# Reshaping a minibinder against a bacterial MoaD/ThiS family protein

The target, a bacterial MoaD/ThiS family protein: MLKWQWLIDMKITIKLFAKLQEGRFDVRDVEIKKTITIDAIRKNLKISKKEKLVILINGKHAELHNKVKDGDVIAIFPQIGGG

The starting design, a minibinder of 94 residues: DNENLTKRDYKDLRNLNMLYDTIYLRLQYVRNNKVDEHELKLSVRTLELIIKHAEQIEKKTKSKQVKRLAKKVKKYARKVKKEVERKLKEVEAQ

Structure prediction before any mutation:
Amino acid sequence: MLKWQWLIDMKITIKLFAKLQEGRFDVRDVEIKKTITIDAIRKNLKISKKEKLVILINGKHAELHNKVKDGDVIAIFPQIGGG
Amino acid sequence: DNENLTKRDYKDLRNLNMLYDTIYLRLQYVRNNKVDEHELKLSVRTLELIIKHAEQIEKKTKSKQVKRLAKKVKKYARKVKKEVERKLKEVEAQ
């Protein structure tokens, strides 16, 4: 039995700010096959778990366990710290 | 301005536009939804963070166009921050 997941492509926009762009990108449209968590995105981008992040989904603050949906705009900032 | 923009300048303009869009989305969320005290406090902190990012770009650039956009972004972020702070005070008074 084929899973209907193969028939639905989701598109999200990921925006990275400041030092998170180093070795990565500033903005990218990403095609995903299925809803995923912010933590899955973090892992895929190879952003350390130790990095303190501010995450917005369509302007609403989000946590690592929150899931993304088709059309979501995810903004990821490093918190300014270390001082 | 008739300045030749460097690759760095174009990247800075893109980043500033991305910050502007983020402020806009945050404002739309706060205006169109019931937002609790915790989310409003986070908004204030995030808008301060956006201002700091725009300031860093403004300080480093030699481009007049980049400086002008950075100042616009900061002004917009400050305006939205004041609106969020007013809403926060209303919620705290309850």
């Amino acid at each position: 039995m084929l899973k209907w997941q193969w028939l639905i492509d989701m598109k999200i926009t990921i925006k990275l700010f400041a030092k998170l762009q180093e070795g990565r990108f500033d903005v990218r449209d990403v095609e995903i096959k299925k809803t995923i968590t912010i933590d899955a995105i973090r892992k895929n981008l190879k952003i350390s778990k130790k990095e303190k992040l501010v995450i917005l989904i369509n302007g609403k603050h989000a946590e690592l366990h929150n899931k993304v949906k088709d059309g979501d705009v995810i903004a990821i900032f490093p918190q300014i710290g270390g001082g | 301005d008739n300045e030749n923009l460097t690759k760095r300048d174009y990247k800075d303009l893109r980043n500033l536009n991305m910050l502007y869009d983020t402020i806009y989305l945050r404002l739309q969320y706060v205006r169109n939804n019931k937002v609790d005290e915790h989310e409003l406090k986070l908004s204030v902190r995030t808008l301060e963070l956006i201002i700091k990012h725009a300031e860093q770009i403004e300080k480093k650039t030699k481009s007049k166009q980049v400086k002008r956009l950075a100042k616009k972004v900061k002004k917009y972020a400050r305006k939205v921050k004041k609106e969020v702070e007013r809403k926060l005070k209303e919620v705290e008074a309850q």

The site lay largely on the target's strands, which carried the nonpolar Phe17, Val54, Leu56, Val73 and Phe77. Nearby were Gln21 in a helix, and Asp26, Ile80 and the stretch from Asn58 to His61 in loops. The binder faced this surface with its first and second helices.

All structures and outcomes here were computed, and none was confirmed by experiment. Each variant was made from the best design so far, which we call the reference, and compared with it.

## 1. Asn15Gly and Met18Val

We began with two substitutions in the binder's first helix. Asn15 had hydrogen-bonded to the target's Gln21, and Met18 had rested against its Lys15, Phe17, Asp26 and Val27.

Against the reference, this variant lost heavily on predicted affinity, and no reliable bound structure emerged. Both replacements shortened a contacting side chain and are less suited to a helix, so either could have been responsible.

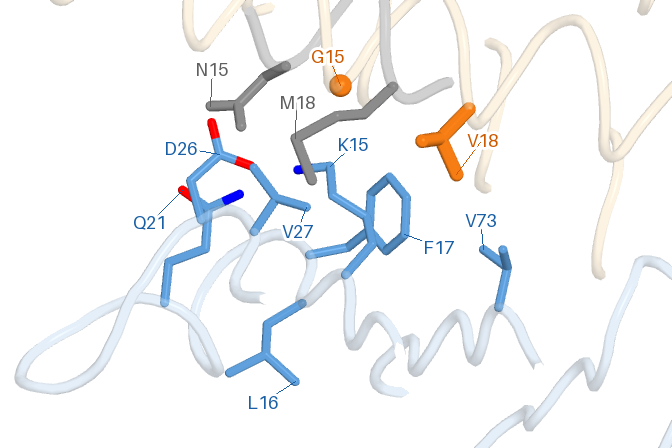
Asn15Gly and Met18Val near the target's Phe17, Gln21 and Asp26, with old side chains in gray, new ones in orange and target residues in blue, as in every close-up. Only one of the repeated predictions is pictured each time, with dashes for its possible hydrogen bonds; the text counts only contacts that most of the models share.

## 2. Tyr29Asp and Glu39Tyr

The binder's Tyr29, in the first helix, had leaned on the target's Gly59 and Lys60. Glu39, in the second, had lain against the target's His61, hydrogen-bonding to its side chain and backbone.

The variant was predicted to bind far less tightly than the reference. Its position on the target was uncertain, and since both substitutions altered contacts with the same loop, their effects could not be separated.

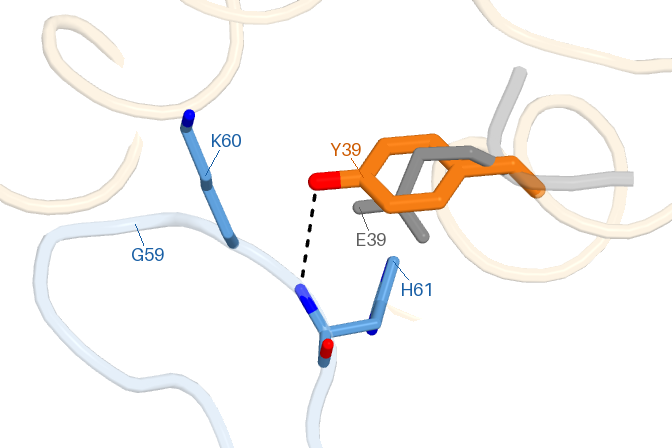
Glu39Tyr beside the target's Gly59, Lys60 and His61.

## 3. Tyr24Ala and His53Tyr

Tyr24, in the binder's first helix, had made no consistent contact with the target. His53, in the second, had touched the target's Phe77.

Relative to the reference, predicted binding improved, and both substitutions were carried forward. Ala24 stayed out of contact, while Tyr53 met the target's Ala18, Phe77, Pro78 and Ile80 and hydrogen-bonded to the Pro78 backbone. Those contacts were suggestive, but with two changes at once, neither could claim the credit.

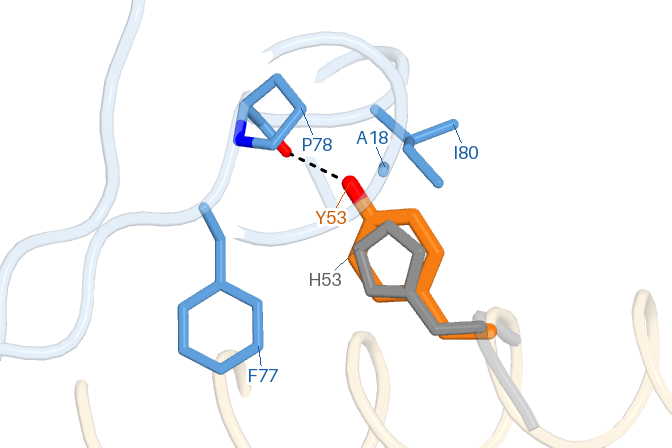
His53Tyr with the target's Ala18, Phe77, Pro78 and Ile80.

## 4. Arg14Tyr and Glu39Ala

The binder's Arg14, in the first helix, had formed a salt bridge with the target's Asp26, while Glu39 had its hydrogen bonds to His61.

Together, these substitutions left predicted affinity far lower, with no dependable placement of the binder. Tyrosine cannot form a salt bridge, and alanine's side chain cannot hydrogen-bond, so either loss might have mattered.

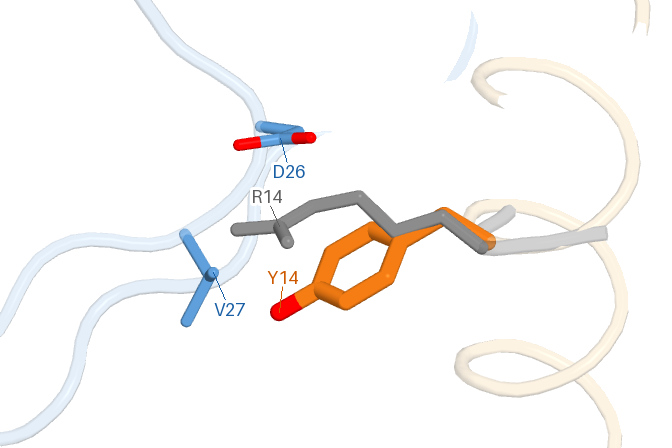
Arg14Tyr near the target's Asp26 and Val27.

## 5. Met18Thr

Next came a single substitution at the binder's Met18, which had spanned the target's Lys15, Phe17 and Asp26.

The variant fell far behind the reference on predicted affinity. Thr18 still met Lys15 and Phe17 but no longer reached Asp26. The binder's Arg14 also stopped packing against Asp26, and its Leu25 left the target's Val73. A short, branched side chain probably could not cover the surface that long, flexible methionine had.

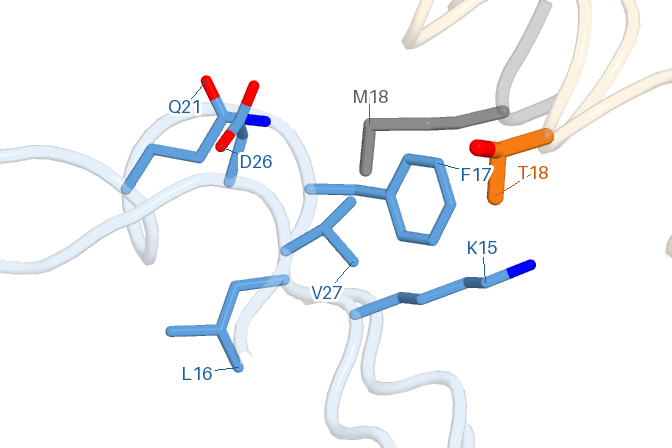
Met18Thr among the target's Lys15, Phe17 and Asp26.

## 6. Leu19Phe and Glu39Tyr

Leu19, in the binder's first helix, had sat against the target's Phe17 and Phe77. Its substitution was paired with another at Glu39, the partner of the target's His61.

This variant was expected to bind much more weakly than the reference, and it gave no trustworthy complex. Glu39Tyr had now appeared twice with that result, which cast suspicion on it and left the effect of Phe19 unknown.

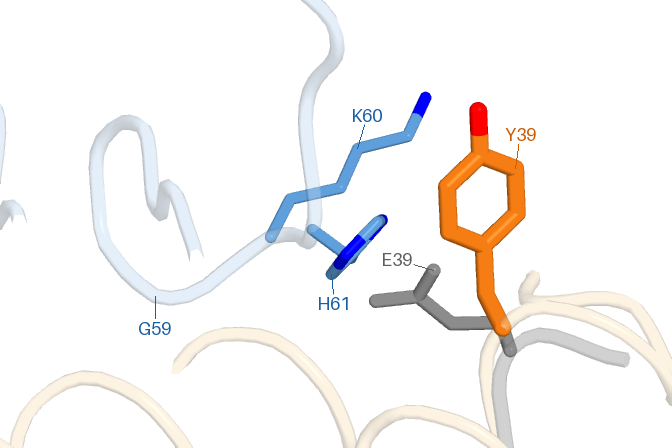
Glu39Tyr against the target's loop of Gly59, Lys60 and His61.

## 7. Leu25Asn

The binder's Leu25, in the first helix, had made a nonpolar contact with the target's Val73.

With asparagine there, predicted binding deteriorated. Asn25 only grazed the target's Gly59, and the neighbouring Arg26 of the binder lost its hydrogen bond to His61. A short polar amide was probably a poor match for a spot beside valine.

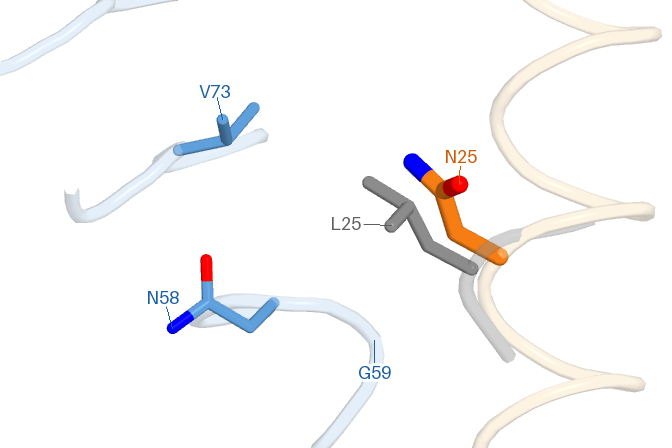
Leu25Asn near the target's Asn58, Gly59 and Val73.

## 8. Tyr29Trp and Arg45His

The binder's Tyr29 had rested on the target's Lys60, whereas Arg45, in the second helix, had no lasting partner on the target.

The pair left predicted affinity lower. Trp29 kept the Lys60 contact, and His45 just brushed the target's Gln79. These contacts did not explain the decline, and neither substitution was tested alone.

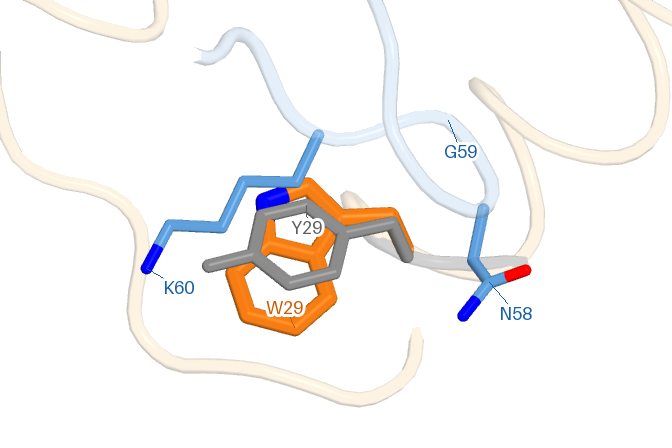
Tyr29Trp with the target's Asn58, Gly59 and Lys60.

## 9. Glu39Trp

Here the binder's Glu39, with its hydrogen bonds to the side chain and backbone of the target's His61, was changed by itself.

The variant lost by a wide margin on predicted affinity. Trp39 lay against the target's Lys60 instead, and the binder's Arg26 picked up a contact with Leu56. The new packing apparently could not replace a carboxylate accepting hydrogen bonds from His61, which might also account for the earlier variants lacking Glu39.

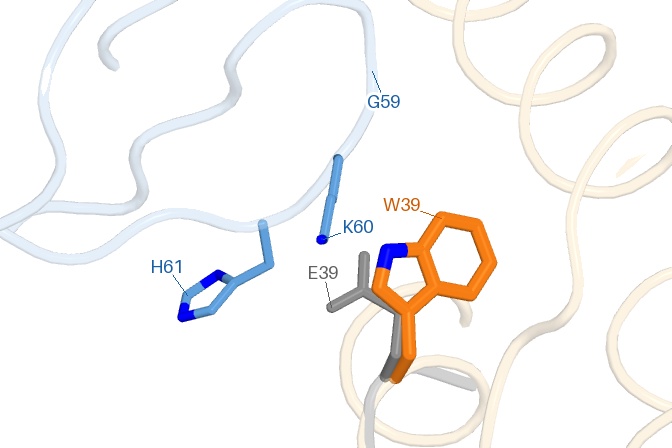
Glu39Trp beside the target's Gly59, Lys60 and His61.

## 10. Leu25Met

We returned to the binder's Leu25, which had touched the target's Val73.

The methionine variant was predicted to bind about as tightly as the reference, so leucine stayed. Met25 kept the Val73 contact and also reached the target's Asn58. Taken with the asparagine result, this suggested that a sizeable nonpolar side chain mattered more than its exact shape.

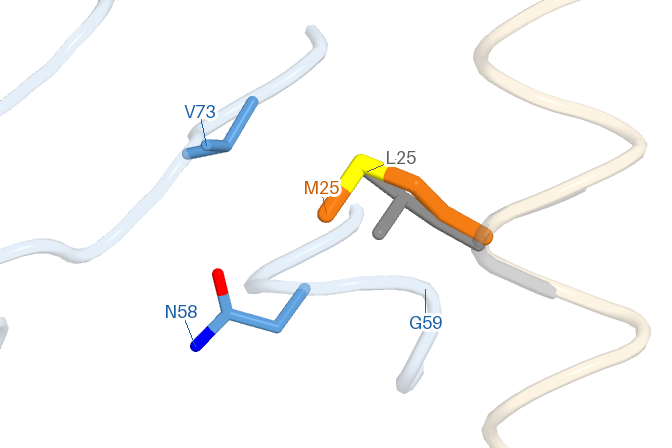
Leu25Met near the target's Asn58, Gly59 and Val73.

## 11. Glu39Ala and Thr46Ser

Both of these second-helix residues had hydrogen-bonded to the target's His61, and Thr46 had also nestled against its Val54.

Relative to the reference, predicted binding deteriorated sharply. Ala39 made no consistent contact, and Ser46 only skimmed Val54 and His61. Losing both hydrogen-bonding partners of the histidine was a plausible cause, though serine's share remained unknown.

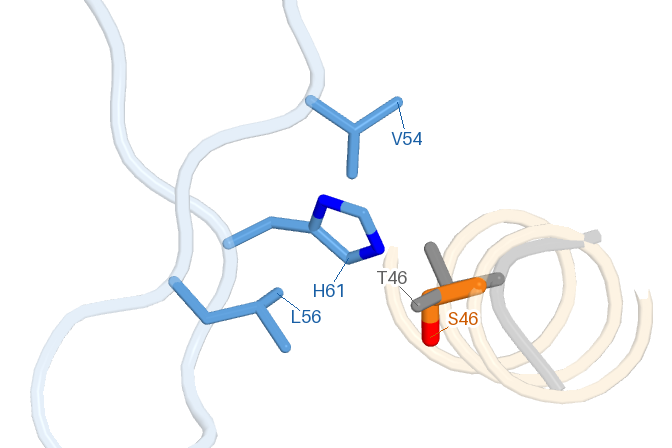
Thr46Ser with the target's Val54, Leu56 and His61.

## 12. Ser43Asp

The binder's Ser43, a helical turn beyond Glu39, had made only glancing contact with the target's His61.

Aspartate left predicted affinity higher, and this variant became the reference. Asp43 hydrogen-bonded to His61, and its carboxylate probably suited the histidine better than serine's short hydroxyl had.

Other contacts shifted too, so that bond may not have been the whole reason. The binder's Lys11 engaged the target's Gln21 and Asp26, and its Leu42 met Val54. Meanwhile, Leu25 left Val73, Arg26 lost its bond to His61, and Glu39 lost its bond to the His61 backbone.

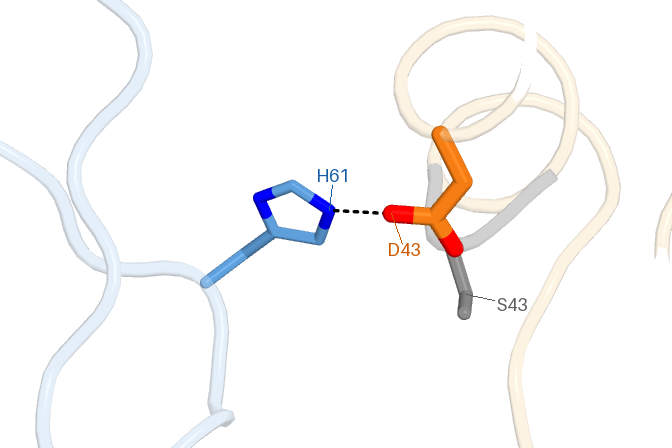
Ser43Asp beside the target's His61.

## 13. Thr22Ile

The binder's Thr22, in the first helix, had sat against the target's Phe77.

Against the reference, the isoleucine variant lost badly on predicted affinity. Ile22 touched both Phe17 and Phe77, and the binder's Leu49 and Tyr53 gained contacts with Gln79 and Phe17, respectively. However, its Lys11 lost the salt bridge to Asp26, Tyr29 left Gly59, and Leu42 left Val54. The larger side chain may have shifted how the helices sat, although the contacts alone did not explain so large a drop.

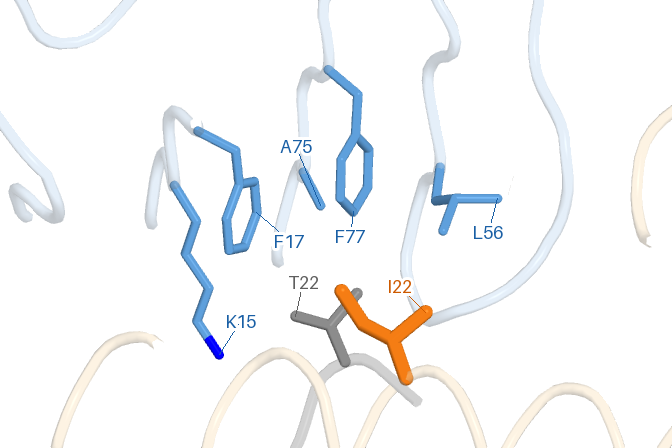
Thr22Ile among the target's Phe17, Leu56, Ala75 and Phe77.

## 14. Arg26Met

Arg26, in the binder's first helix, had hydrogen-bonded to the backbone of the target's Gly59 and leaned on His61.

This variant was predicted to bind more tightly, and it became the reference. Met26 settled against the target's Leu56 and Gly59. The binder's Glu39 regained hydrogen bonding to His61, including its backbone, and Leu25 returned to Val73, while the Lys11 salt bridge and the contacts of Met18 with Val27 and Tyr29 with Gly59 were absent. An uncharged side chain probably suited Leu56 better and may have left His61 more accessible to Glu39.

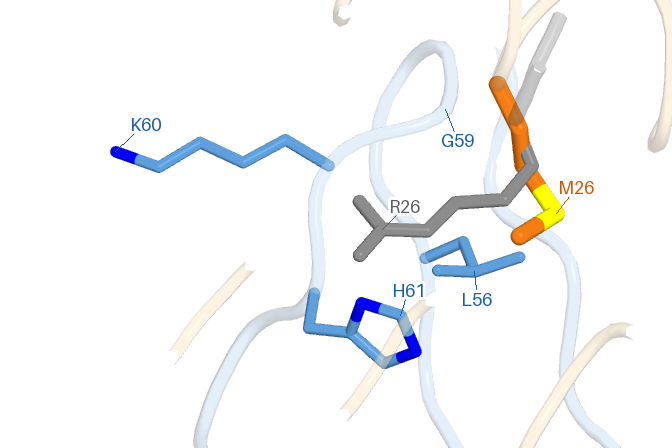
Arg26Met with the target's Leu56, Gly59, Lys60 and His61.

## 15. Tyr53Phe

The binder's Tyr53 had touched the target's Ala18, Phe77, Pro78 and Ile80, and hydrogen-bonded to the Pro78 backbone.

With phenylalanine, predicted binding remained about the same, and tyrosine was retained. Phe53 kept all the packing but had no hydroxyl for the hydrogen bond, so that bond seemed to contribute little.

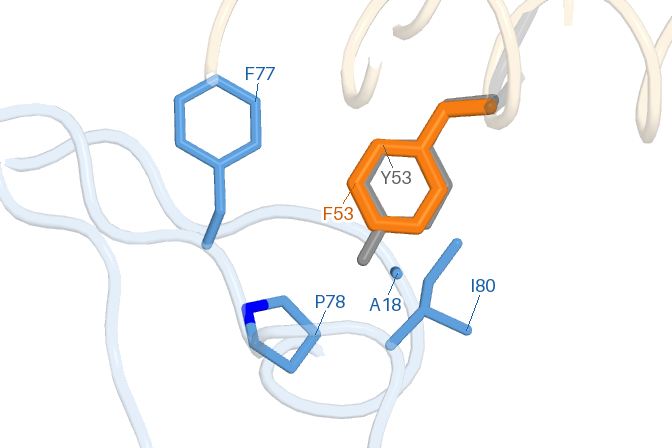
Tyr53Phe with the target's Ala18, Phe77, Pro78 and Ile80.

## 16. Leu19Trp

The binder's Leu19 had lain against the rings of the target's Phe17 and Phe77.

Tryptophan left predicted affinity roughly where it was, and the reference stood. Trp19 touched both rings. The binder's Thr46 gained contact with Phe77 as Thr22 and Ile50 lost it, and Met18 exchanged the target's Lys15 for Val27. The added bulk appeared to redistribute the packing without improving it.

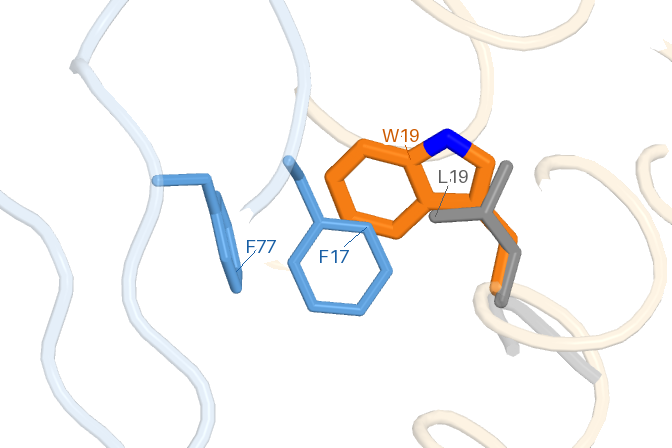
Leu19Trp against the target's Phe17 and Phe77.

## 17. Leu42Gln

Leu42, in the binder's second helix, had rested on the target's His61.

The glutamine variant tied with the reference on predicted affinity and was not adopted. Gln42 made the same contact, suggesting that this side of the histidine accepted either a polar or a nonpolar neighbour of similar size.

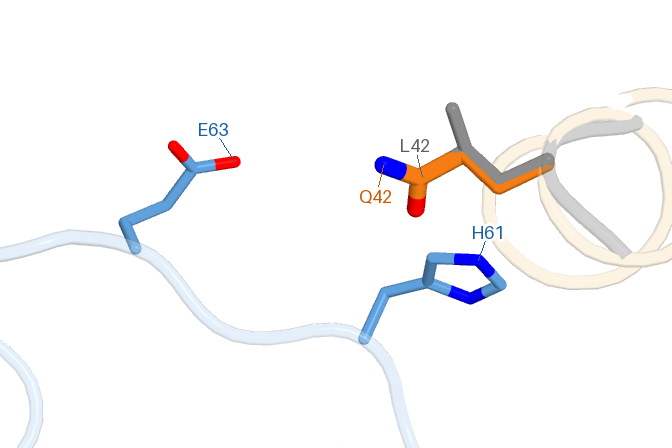
Leu42Gln near the target's His61 and Glu63.

## 18. Tyr53His

This substitution restored the binder's original histidine in place of Tyr53, which had covered the target's Ala18, Phe77, Pro78 and Ile80 and bonded to the Pro78 backbone.

The variant was expected to bind about as tightly as the reference, so Tyr53 remained. His53 touched only Phe77 and Ile80, while the binder's Leu49 gained a contact with Val54. Tyrosine's wider reach thus seemed dispensable in this background, leaving open why the third variant had improved.

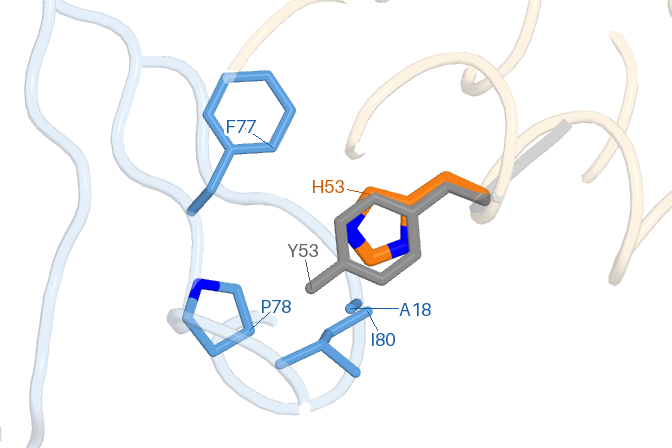
Tyr53His with the target's Ala18, Phe77, Pro78 and Ile80.

## What the target wanted from a binder

The best design overall came from variant 14: DNENLTKRDYKDLRNLNMLYDTIALMLQYVRNNKVDEHELKLDVRTLELIIKYAEQIEKKTKSKQVKRLAKKVKKYARKVKKEVERKLKEVEAQ

It carried Tyr24Ala, Arg26Met, Ser43Asp and His53Tyr. It was predicted to bind far better than the starting design, and its interface was modelled with confidence.

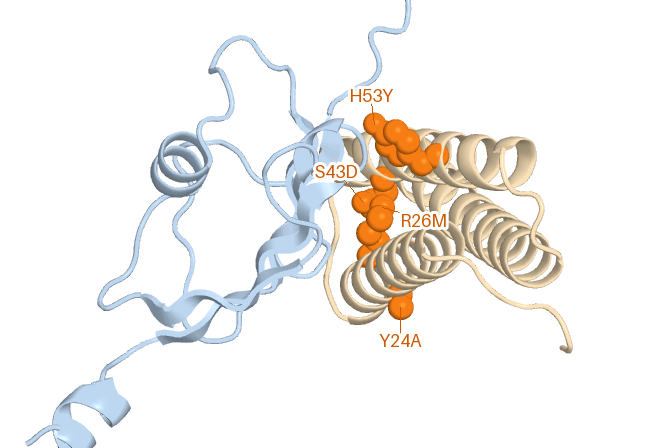
The whole final complex, with the target in pale blue, the binder in pale orange and the side chains that differ from the start as orange spheres.

Around the target's His61, the predictions favored hydrogen-bonding partners, above all the binder's Glu39. Every variant that replaced it fared far worse, though only tryptophan was tested alone. Thr46 also bonded to the histidine, and aspartate was preferred to serine at binder position 43, although its hydrogen bond was not among the final design's contacts.

Along the target's strands, the predictions favored nonpolar side chains of suitable reach: Met18 over Phe17, leucine or methionine at binder position 25 beside Val73, and methionine over arginine at 26 beside Leu56. The binder's Leu19, Thr22, Leu49, Ile50 and Tyr53 surrounded the target's Phe77. Position 53 accepted each ring tried, 19 tolerated tryptophan, and 42 tolerated glutamine. The binder's Arg14, Asn15 and Tyr29 met the target's Asp26, Gln21 and Lys60, respectively, but were never changed alone, so their individual worth stayed uncertain.

The changes to avoid, on these predictions, were replacing the binder's Glu39, shortening Met18, putting a small polar residue at 25, and enlarging Thr22 to isoleucine, even though that looked like a natural match for the target's aromatic rings.